Mutating a nanobody against a Jatrophihabitans anti-sigma factor antagonist

The starting design is a nanobody (VHH) that finds no dependable modelled position on its target, an anti-sigma factor antagonist from Jatrophihabitans. Every structure and binding outcome here comes from computation, not measurement.

Target sequence, possibly one domain of the protein: MSSLSLSARRENGTAVLSLDGELDLATVPALRDTALAELGEPGTATLVLDLARLTFLDSTGIGCWIELRNHAEGAGKELALRAVPAAARRTVTIAGLAPVFGIDAS

Starting nanobody: EVQLVESGGGLVQAGGSLGLSCSASGLTFSAYTMGWYRQAPGKQREFVARITRIGNTNYADTVKGRFTISRDNAKNTVYLQMNSLKPEDTAVYYCSSKNFMGTTYWGQGTLVTVSS

The predicted pose of the binder on its target:
């Protein structure tokens, strides 16, 4: 079966895209395509990636999140992460990307 | 810890102008999307304006052309210039900040009253 399952729901100006499984080189294209489609909807001001069920993350996944954030900001929209697992937070921090994510020392 | 402190609220006549500011501390300001929301008596808090970390802006339809959001990363401050004010703009105005990890911080609010 797929190593990443994506489900979307909409609530007013916010789209929530839930990631279930592994985000890596093989699964990034599916996330990118789905997220860009959600960001393209005229009524969407914010896209939230719900990571409660994310089980694996590597540097290609992190790069995808940054690419999507830049795309959203260029369109005057917002991308945010939700329910970031501790392992994913550590991966971001070890990669030296804490400042990019706005993770402050406190 | 993150703290947001709004200032500049007060009483103003309809058609007038008022500038709000929000000083932020305890954060890497340049990494945050900053925003303004407002809450009128008996209503839910509503979006007013947002400015991304790279400077792109978005406004609620009800304030477009009248309000301008801006930021000064060197001063850790976000501003809301409000022109052509209407009684319907009366509300407590809240500063917000959101990081990429989805954490949102709120200020305590500043009251703006627009009299007719």

Numbering is sequential along each chain rather than by an antibody scheme. Mutations are always in the nanobody, and the target's residues are marked as such. Each candidate is made from the parent, the best design so far, and compared with it.

1. Problem: N99W replaces a small polar CDR3 residue that has no established contacts. Is it good or bad for predicted binding? Solution: Bad. The large aromatic ring brings no reliable pose, so contacts cannot explain the decline. The starting design remains the parent.

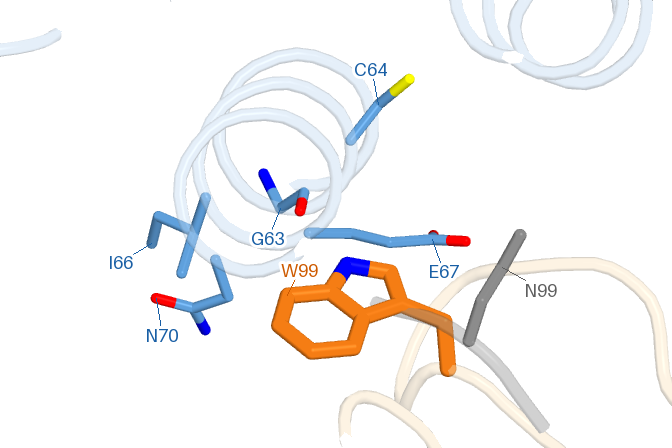
N99W near target I66, E67 and N70, with the old binder laid onto the new pose; in close-ups the old side chain is gray, the new one orange and target residues blue. Dashes in these pictures mark polar contacts in a single prediction; a bond that most other predictions lack is treated as absent in the text.

2. Problem: T33R adds a positive charge to CDR1 and R53K keeps one in CDR2, neither at a known contact. What happens to predicted binding? Solution: It weakens. The nanobody's placement stays uncertain, and both mutations are dropped.

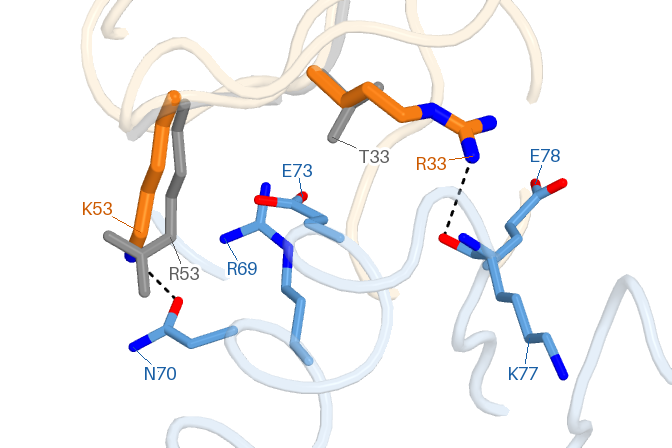
T33R and R53K near target R69, E73 and E78, with the old binder laid onto the new pose.

3. Problem: T28I, N58Q and F100P change CDR1, CDR2 and CDR3 respectively, still with no contacts to go on. Would they make modelled binding worse or better? Solution: Worse, and the parent stays. No clear pose emerges. Proline cannot donate a backbone hydrogen bond, a possible handicap, but its effect is not isolated.

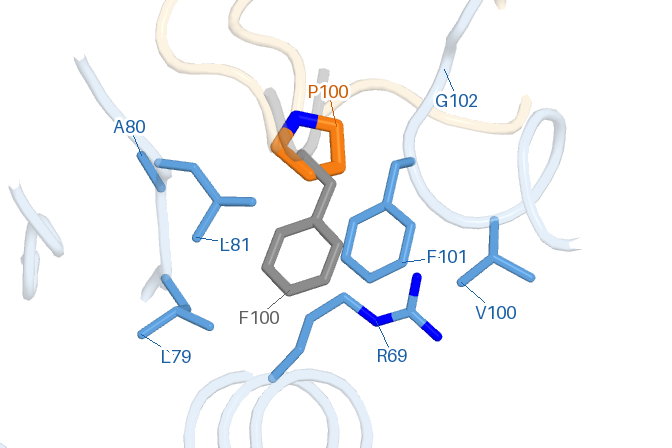
F100P near target R69, L81 and F101.

4. Problem: F100 has no settled partner. With F100H alone, is the nanobody expected to hold on more firmly? Solution: No, less firmly. The more polar ring leaves the pose unresolved and is discarded.

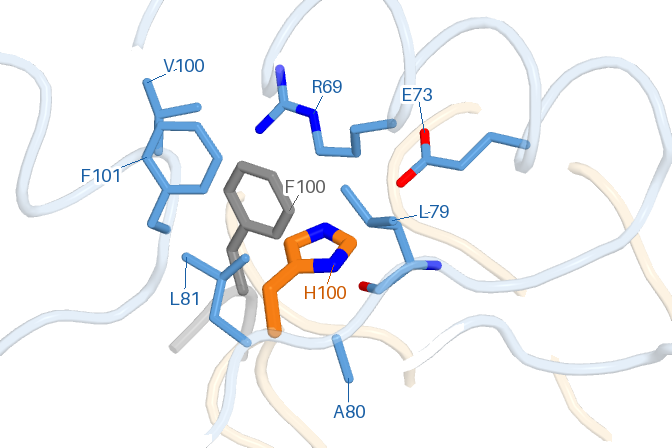
F100H near target R69, L81 and F101.

5. Problem: R53Q removes a charge, while F100L and M101V put branched side chains in CDR3, all at sites without defined contacts. How does this candidate stack up against the parent in predicted binding? Solution: Behind it. Again there is no trustworthy interface to explain why, and nothing is kept.

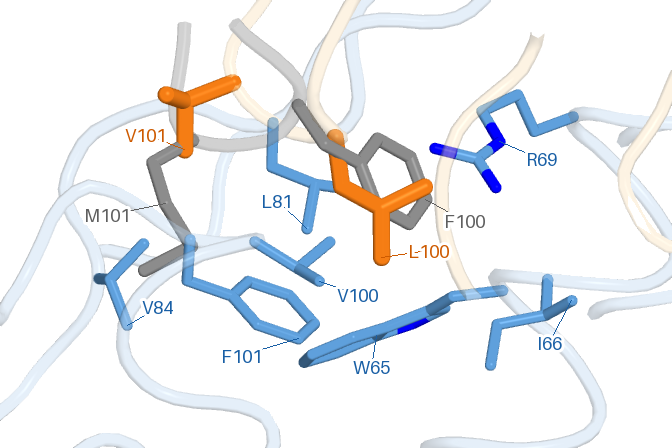
F100L and M101V near target W65, L81, V84 and F101.

6. Problem: T52L and I54N in CDR2 and F100M in CDR3 replace residues with no assigned contacts. Are they predicted to be harmful or helpful? Solution: Very helpful, and this candidate becomes the parent. A well-defined pose appears. L52 rests against target E73, G76 and K77, at a helix end and the following loop. N54 lies against target E73 and hydrogen-bonds to its backbone, which an isoleucine side chain cannot do. M100 nestles against target W65, R69 and F101, with backbone-to-backbone hydrogen bonds to target L81 and F101. Flexible, nonpolar methionine plausibly suits this largely hydrophobic spot, though the credit belongs to the mutations jointly.

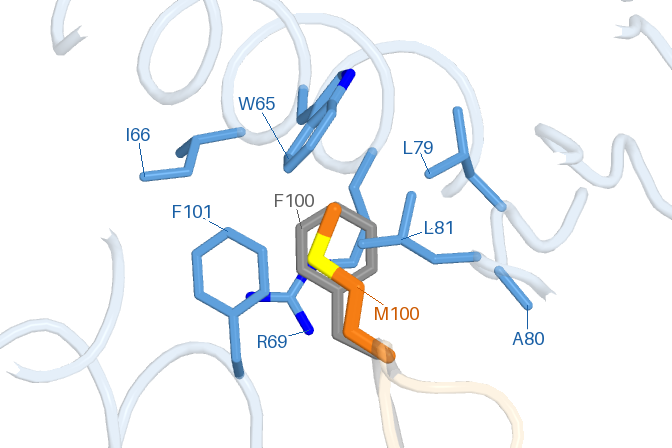
F100M among target W65, R69, L81 and F101.

7. Problem: Y32 lies against target G102, hydrogen-bonding to its backbone and to target D104. R53 contacts target R69, despite their like charges, hydrogen-bonds to target N70 and forms a salt bridge with target E73. N56 bonds to the target's E73 backbone and touches its G76. Are Y32L, R53Y and N56T good or bad for modelled binding? Solution: Very bad; the parent stands. The pose shifts, L32 and T56 have no lasting contact, and Y53 only grazes target N70. CDR3 gains contacts with target V100 and L81, but T33 loses target E78 and R50 loses target A45. The weakened CDR2 network may be responsible.

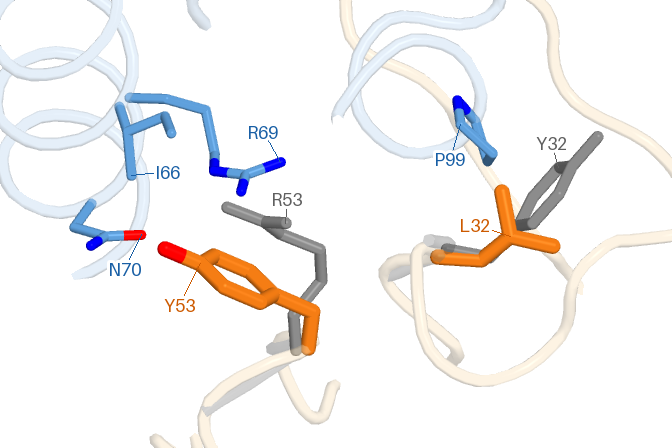
Y32L and R53Y near target R69, N70 and P99, with the old binder laid onto the new pose.

8. Problem: L52 sits on target E73, G76 and K77, K98 in CDR3 salt-bridges target E78, and M100 lies against target W65, R69 and F101. What happens to predicted binding with L52T, K98T and M100L? Solution: It weakens sharply, and the candidate is rejected. The pose is no longer reliable. Less packing at 52, a missing charge at 98 or branching at 100 could each contribute.

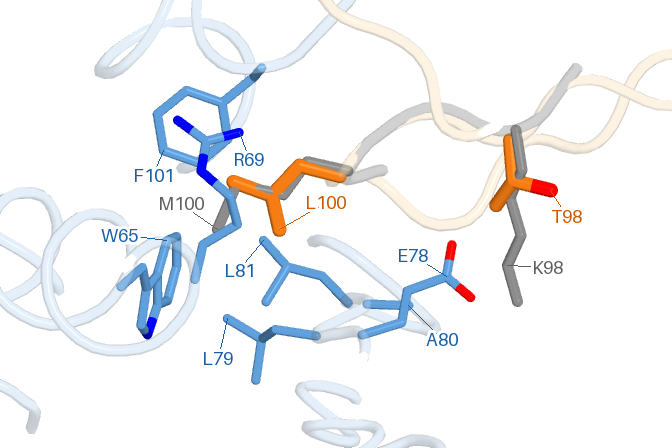
K98T and M100L near target W65, E78, L81 and F101.

9. Problem: R50 in CDR2 hydrogen-bonds to target T46 and the target's A45 backbone, and salt-bridges target E78. Would R50L make predicted binding worse or better? Solution: Worse, so R50 stays. L50 makes no steady contact, T33 loses its hydrogen bond to target E78, and N56 leaves target G76. This polar patch apparently needs arginine's reach, charge and hydrogen-bond donors.

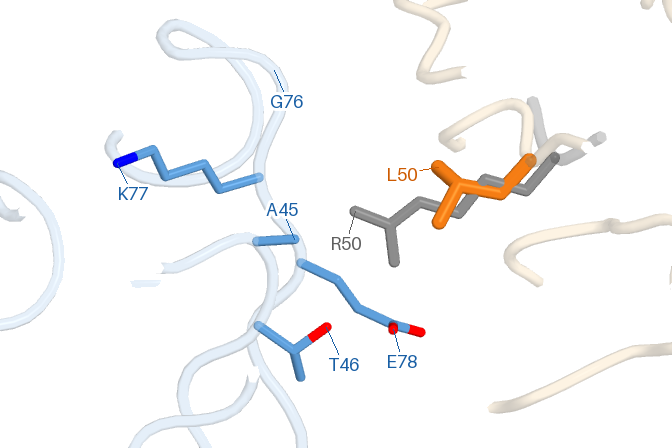
R50L near target A45, T46 and E78.

10. Problem: Y32 in CDR1 engages target G102 and D104. With Y32S, is the nanobody expected to hold on more firmly? Solution: Yes, more firmly, and this is the new parent. S32 has no persistent contact, so the contacts do not explain the gain. Tyrosine's hydrogen bonds seem dispensable here.

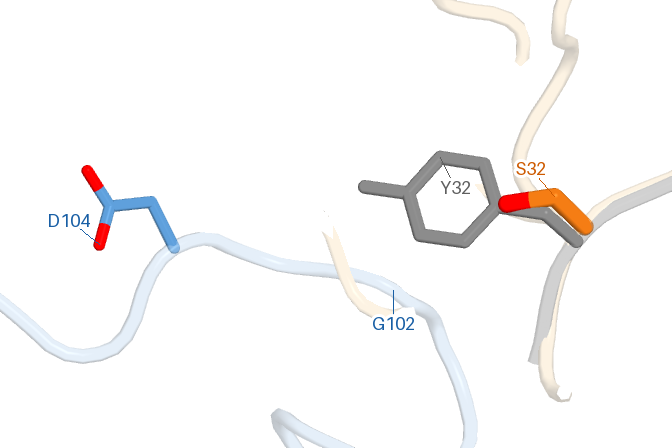
Y32S near target G102 and D104.

11. Problem: R53 rests on target R69 and salt-bridges target E73, while N54 bonds to that glutamate's backbone. How does a candidate with R53Y and N54V compare in predicted binding? Solution: It falls far behind and is dropped. No dependable pose survives. Tyrosine lacks the charge and valine the polar side chain, so the grip on target E73 probably fails.

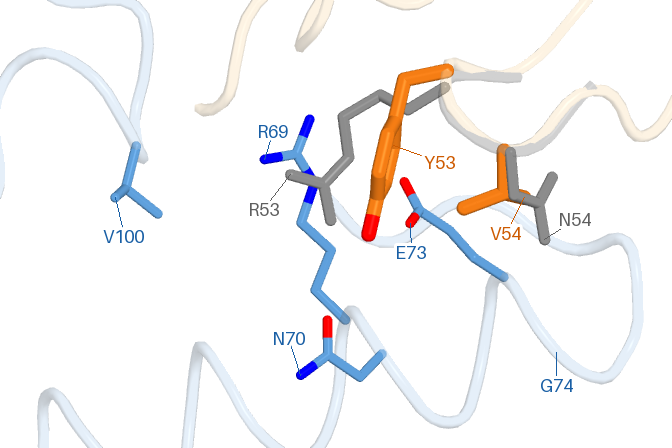
R53Y and N54V near target R69, N70 and E73, with the variant laid onto the earlier design's pose.

12. Problem: L52 covers target E73, G76 and K77. Is L52H harmful or helpful in the model? Solution: Very harmful, so L52 stays. This mutation alone leaves the placement uncertain. A flat, polar ring probably cannot match leucine's fit against the glycine and the aliphatic stems of its charged neighbours.

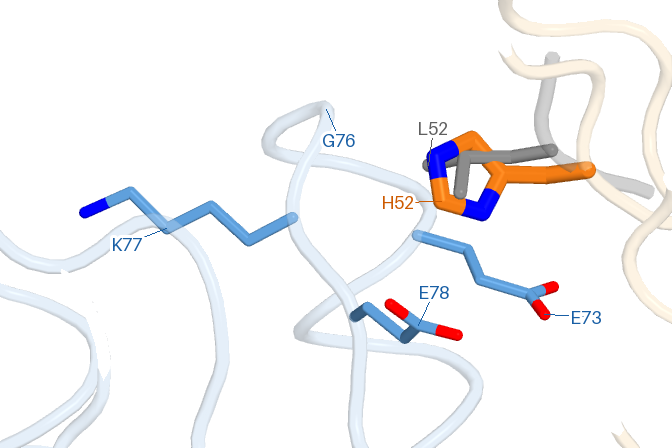
L52H near target E73, G76 and K77.

13. Problem: T33 touches and hydrogen-bonds to target E78, and M100 packs beside target W65 and F101. Are T33K and M100H good or bad for predicted binding? Solution: Very bad, and neither is kept. The pose becomes unreliable, although lysine could in principle pair with the glutamate. It may crowd R50 and K98, which already do so, or histidine may be too polar for methionine's site.

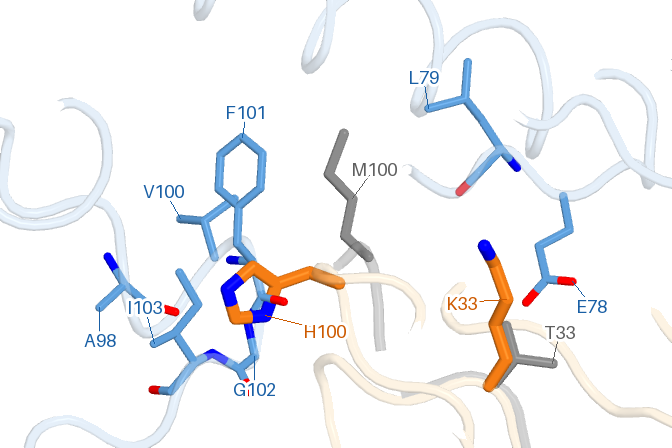
T33K and M100H near target E78, V100 and F101, with the variant laid onto the earlier design's pose.

14. Problem: T28 in CDR1 brushes target P99. In CDR3, N99 touches target G102 and bonds to its backbone, while the nanobody's own G102 skims target A80 and L81. What happens to predicted binding with T28M, N99L and G102R? Solution: It gets much weaker; the parent stands. M28 reaches target P99 and V100, L99 and R102 touch target G102, and R102 salt-bridges target D104. M100 and M101 gain target L81, and M101 a backbone bond to target F101. However, N99's hydrogen bond is gone and M100 leaves target W65, suggesting that CDR3 is seated less well despite the additions.

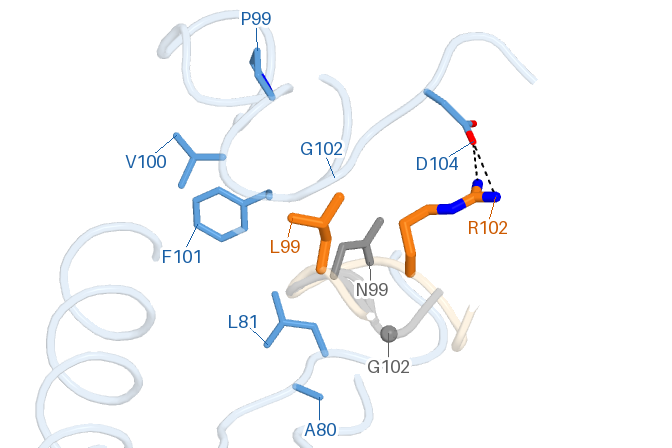
N99L and G102R near target L81, F101, G102 and D104.

15. Problem: In CDR1, A31's backbone bonds to target R69 and T33 bonds to target E78, while nanobody G102 lightly touches target A80 and L81. Would A31T, T33K and G102L make modelled binding worse or better? Solution: Much worse, and all are discarded. No clear pose remains. Each mutation adds bulk, so crowding is plausible, but none can be singled out.

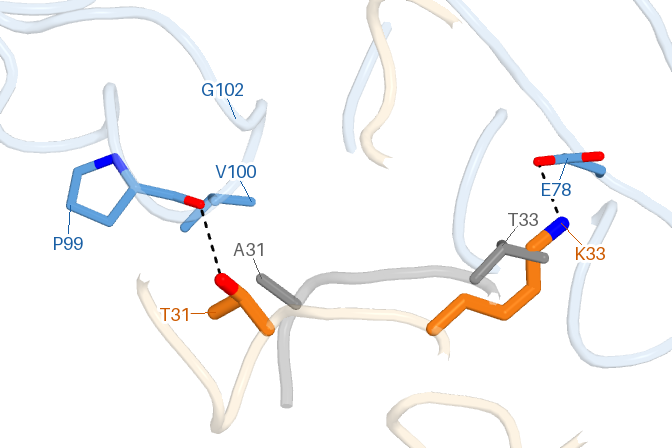
A31T and T33K near target E78, P99 and G102.

16. Problem: T28 makes only glancing contact with target P99. With T28I, is a firmer hold expected? Solution: Yes, and this candidate becomes the parent. I28 settles against target P99 and G102. A larger, nonpolar side chain probably suits the proline ring better than threonine does.

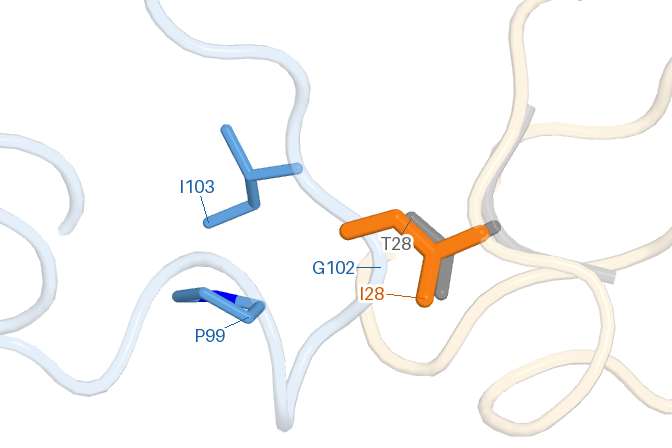
T28I near target P99, G102 and I103.

17. Problem: S32 has no lasting contact, and T33 touches and hydrogen-bonds to target E78. How does a candidate with S32Y and T33I stack up in predicted binding? Solution: Ahead of the parent, which it replaces. Y32 regains its bonds to target G102 and D104, and I33 packs against target E78 without a hydrogen bond. R53 adds a backbone bond to target E73 and M100 reaches target L81, while I28 loses target G102. Since removing Y32 helped earlier, I33 may drive the gain, but it is never tested alone.

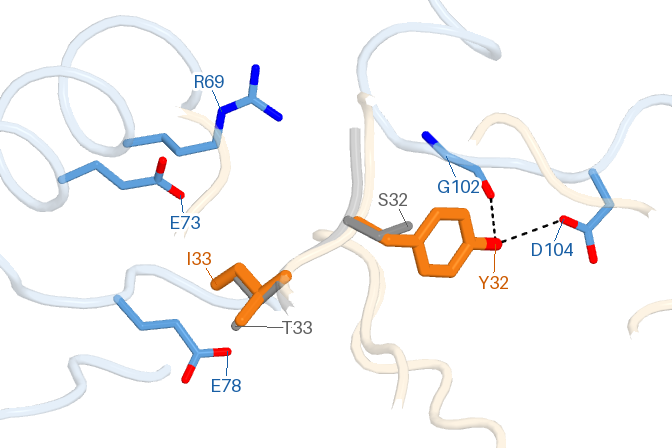
S32Y and T33I near target E78, G102 and D104.

18. Problem: R53 lies on target R69 and holds target E73 by a salt bridge and a backbone bond. N58 bonds to the target's G76 backbone. Are R53K and N58V predicted to be harmful or helpful? Solution: Very harmful, and the parent stays. The pose is uncertain even with the charge preserved. Arginine's broad, flat tip may matter, or the loss of N58's hydrogen bond may be enough.

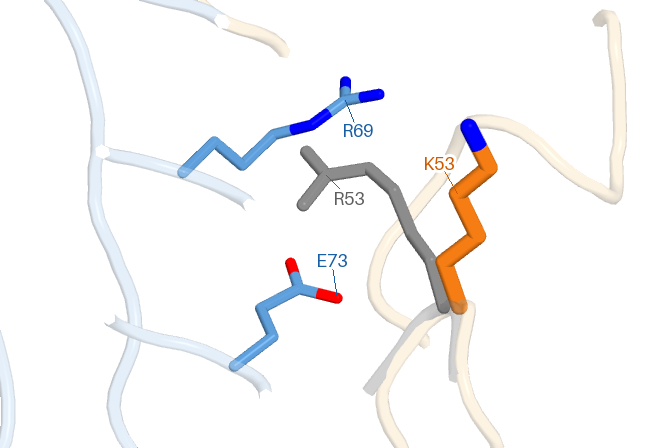
R53K near target R69 and E73, with the variant laid onto the earlier design's pose.

19. Problem: R50 binds target A45, T46 and E78, L52 covers target E73, G76 and K77, and N99 bonds to target G102. Are R50I, L52H and N99L good or bad for predicted binding? Solution: Very bad, and none is kept. There is no dependable pose, which fits the earlier costs of L52H alone and of a nonpolar residue at 50.

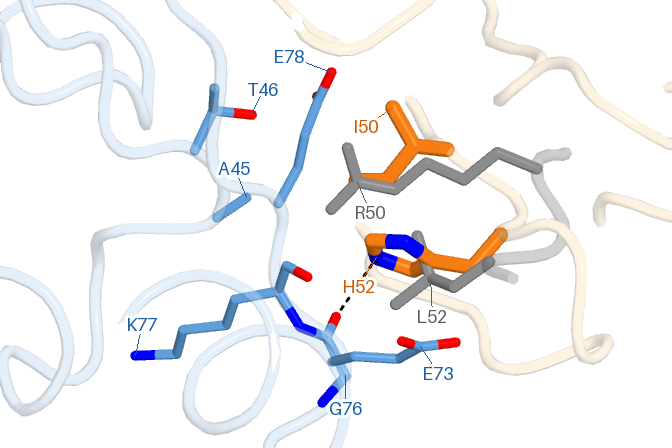
R50I and L52H near target T46, E73, G76 and E78.

The best design is candidate 17, which differs from the start by T28I, T33I, T52L, I54N and F100M. Its modelled interface is well defined and its predicted binding is far better than the start's.

Final nanobody: EVQLVESGGGLVQAGGSLGLSCSASGLIFSAYIMGWYRQAPGKQREFVARILRNGNTNYADTVKGRFTISRDNAKNTVYLQMNSLKPEDTAVYYCSSKNMMGTTYWGQGTLVTVSS

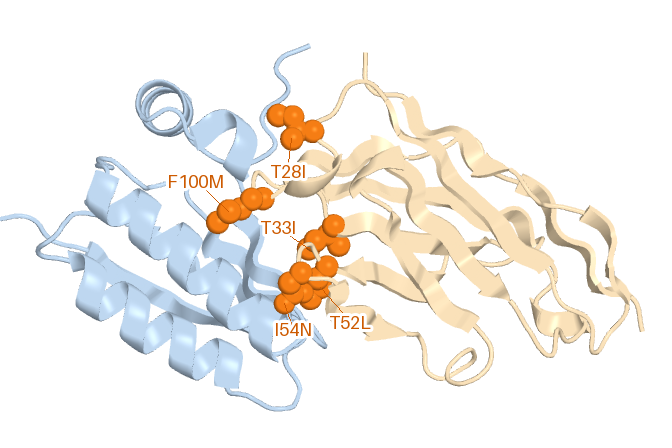
The final complex, with the target pale blue, the binder pale orange and side chains that differ from the start as orange spheres.

Against this target, the predictions favor a CDR2 that grips the helix end and loop from target E73 to K77. That means leucine at 52 for packing, arginine at 53 for the salt bridge, and asparagines at 54, 56 and 58 for hydrogen bonds to the target backbone. Target E78 pairs with R50 and K98, with I33 packed alongside. In CDR3, flexible, nonpolar methionines carry the interface: M100 against target W65, R69, L81 and F101, and M101 against target V84, F101 and I103. N99 bonds to target G102 and Y105 to target D104. In CDR1, isoleucine at 28 suits target P99, while the value of Y32 is less clear.

The predictions disfavor histidine at 52 or 100, tryptophan at 99 and nonpolar residues at 50. Candidates that replace R53, put a positive charge at 33 or enlarge nanobody G102 also fare worse, though always with other mutations present.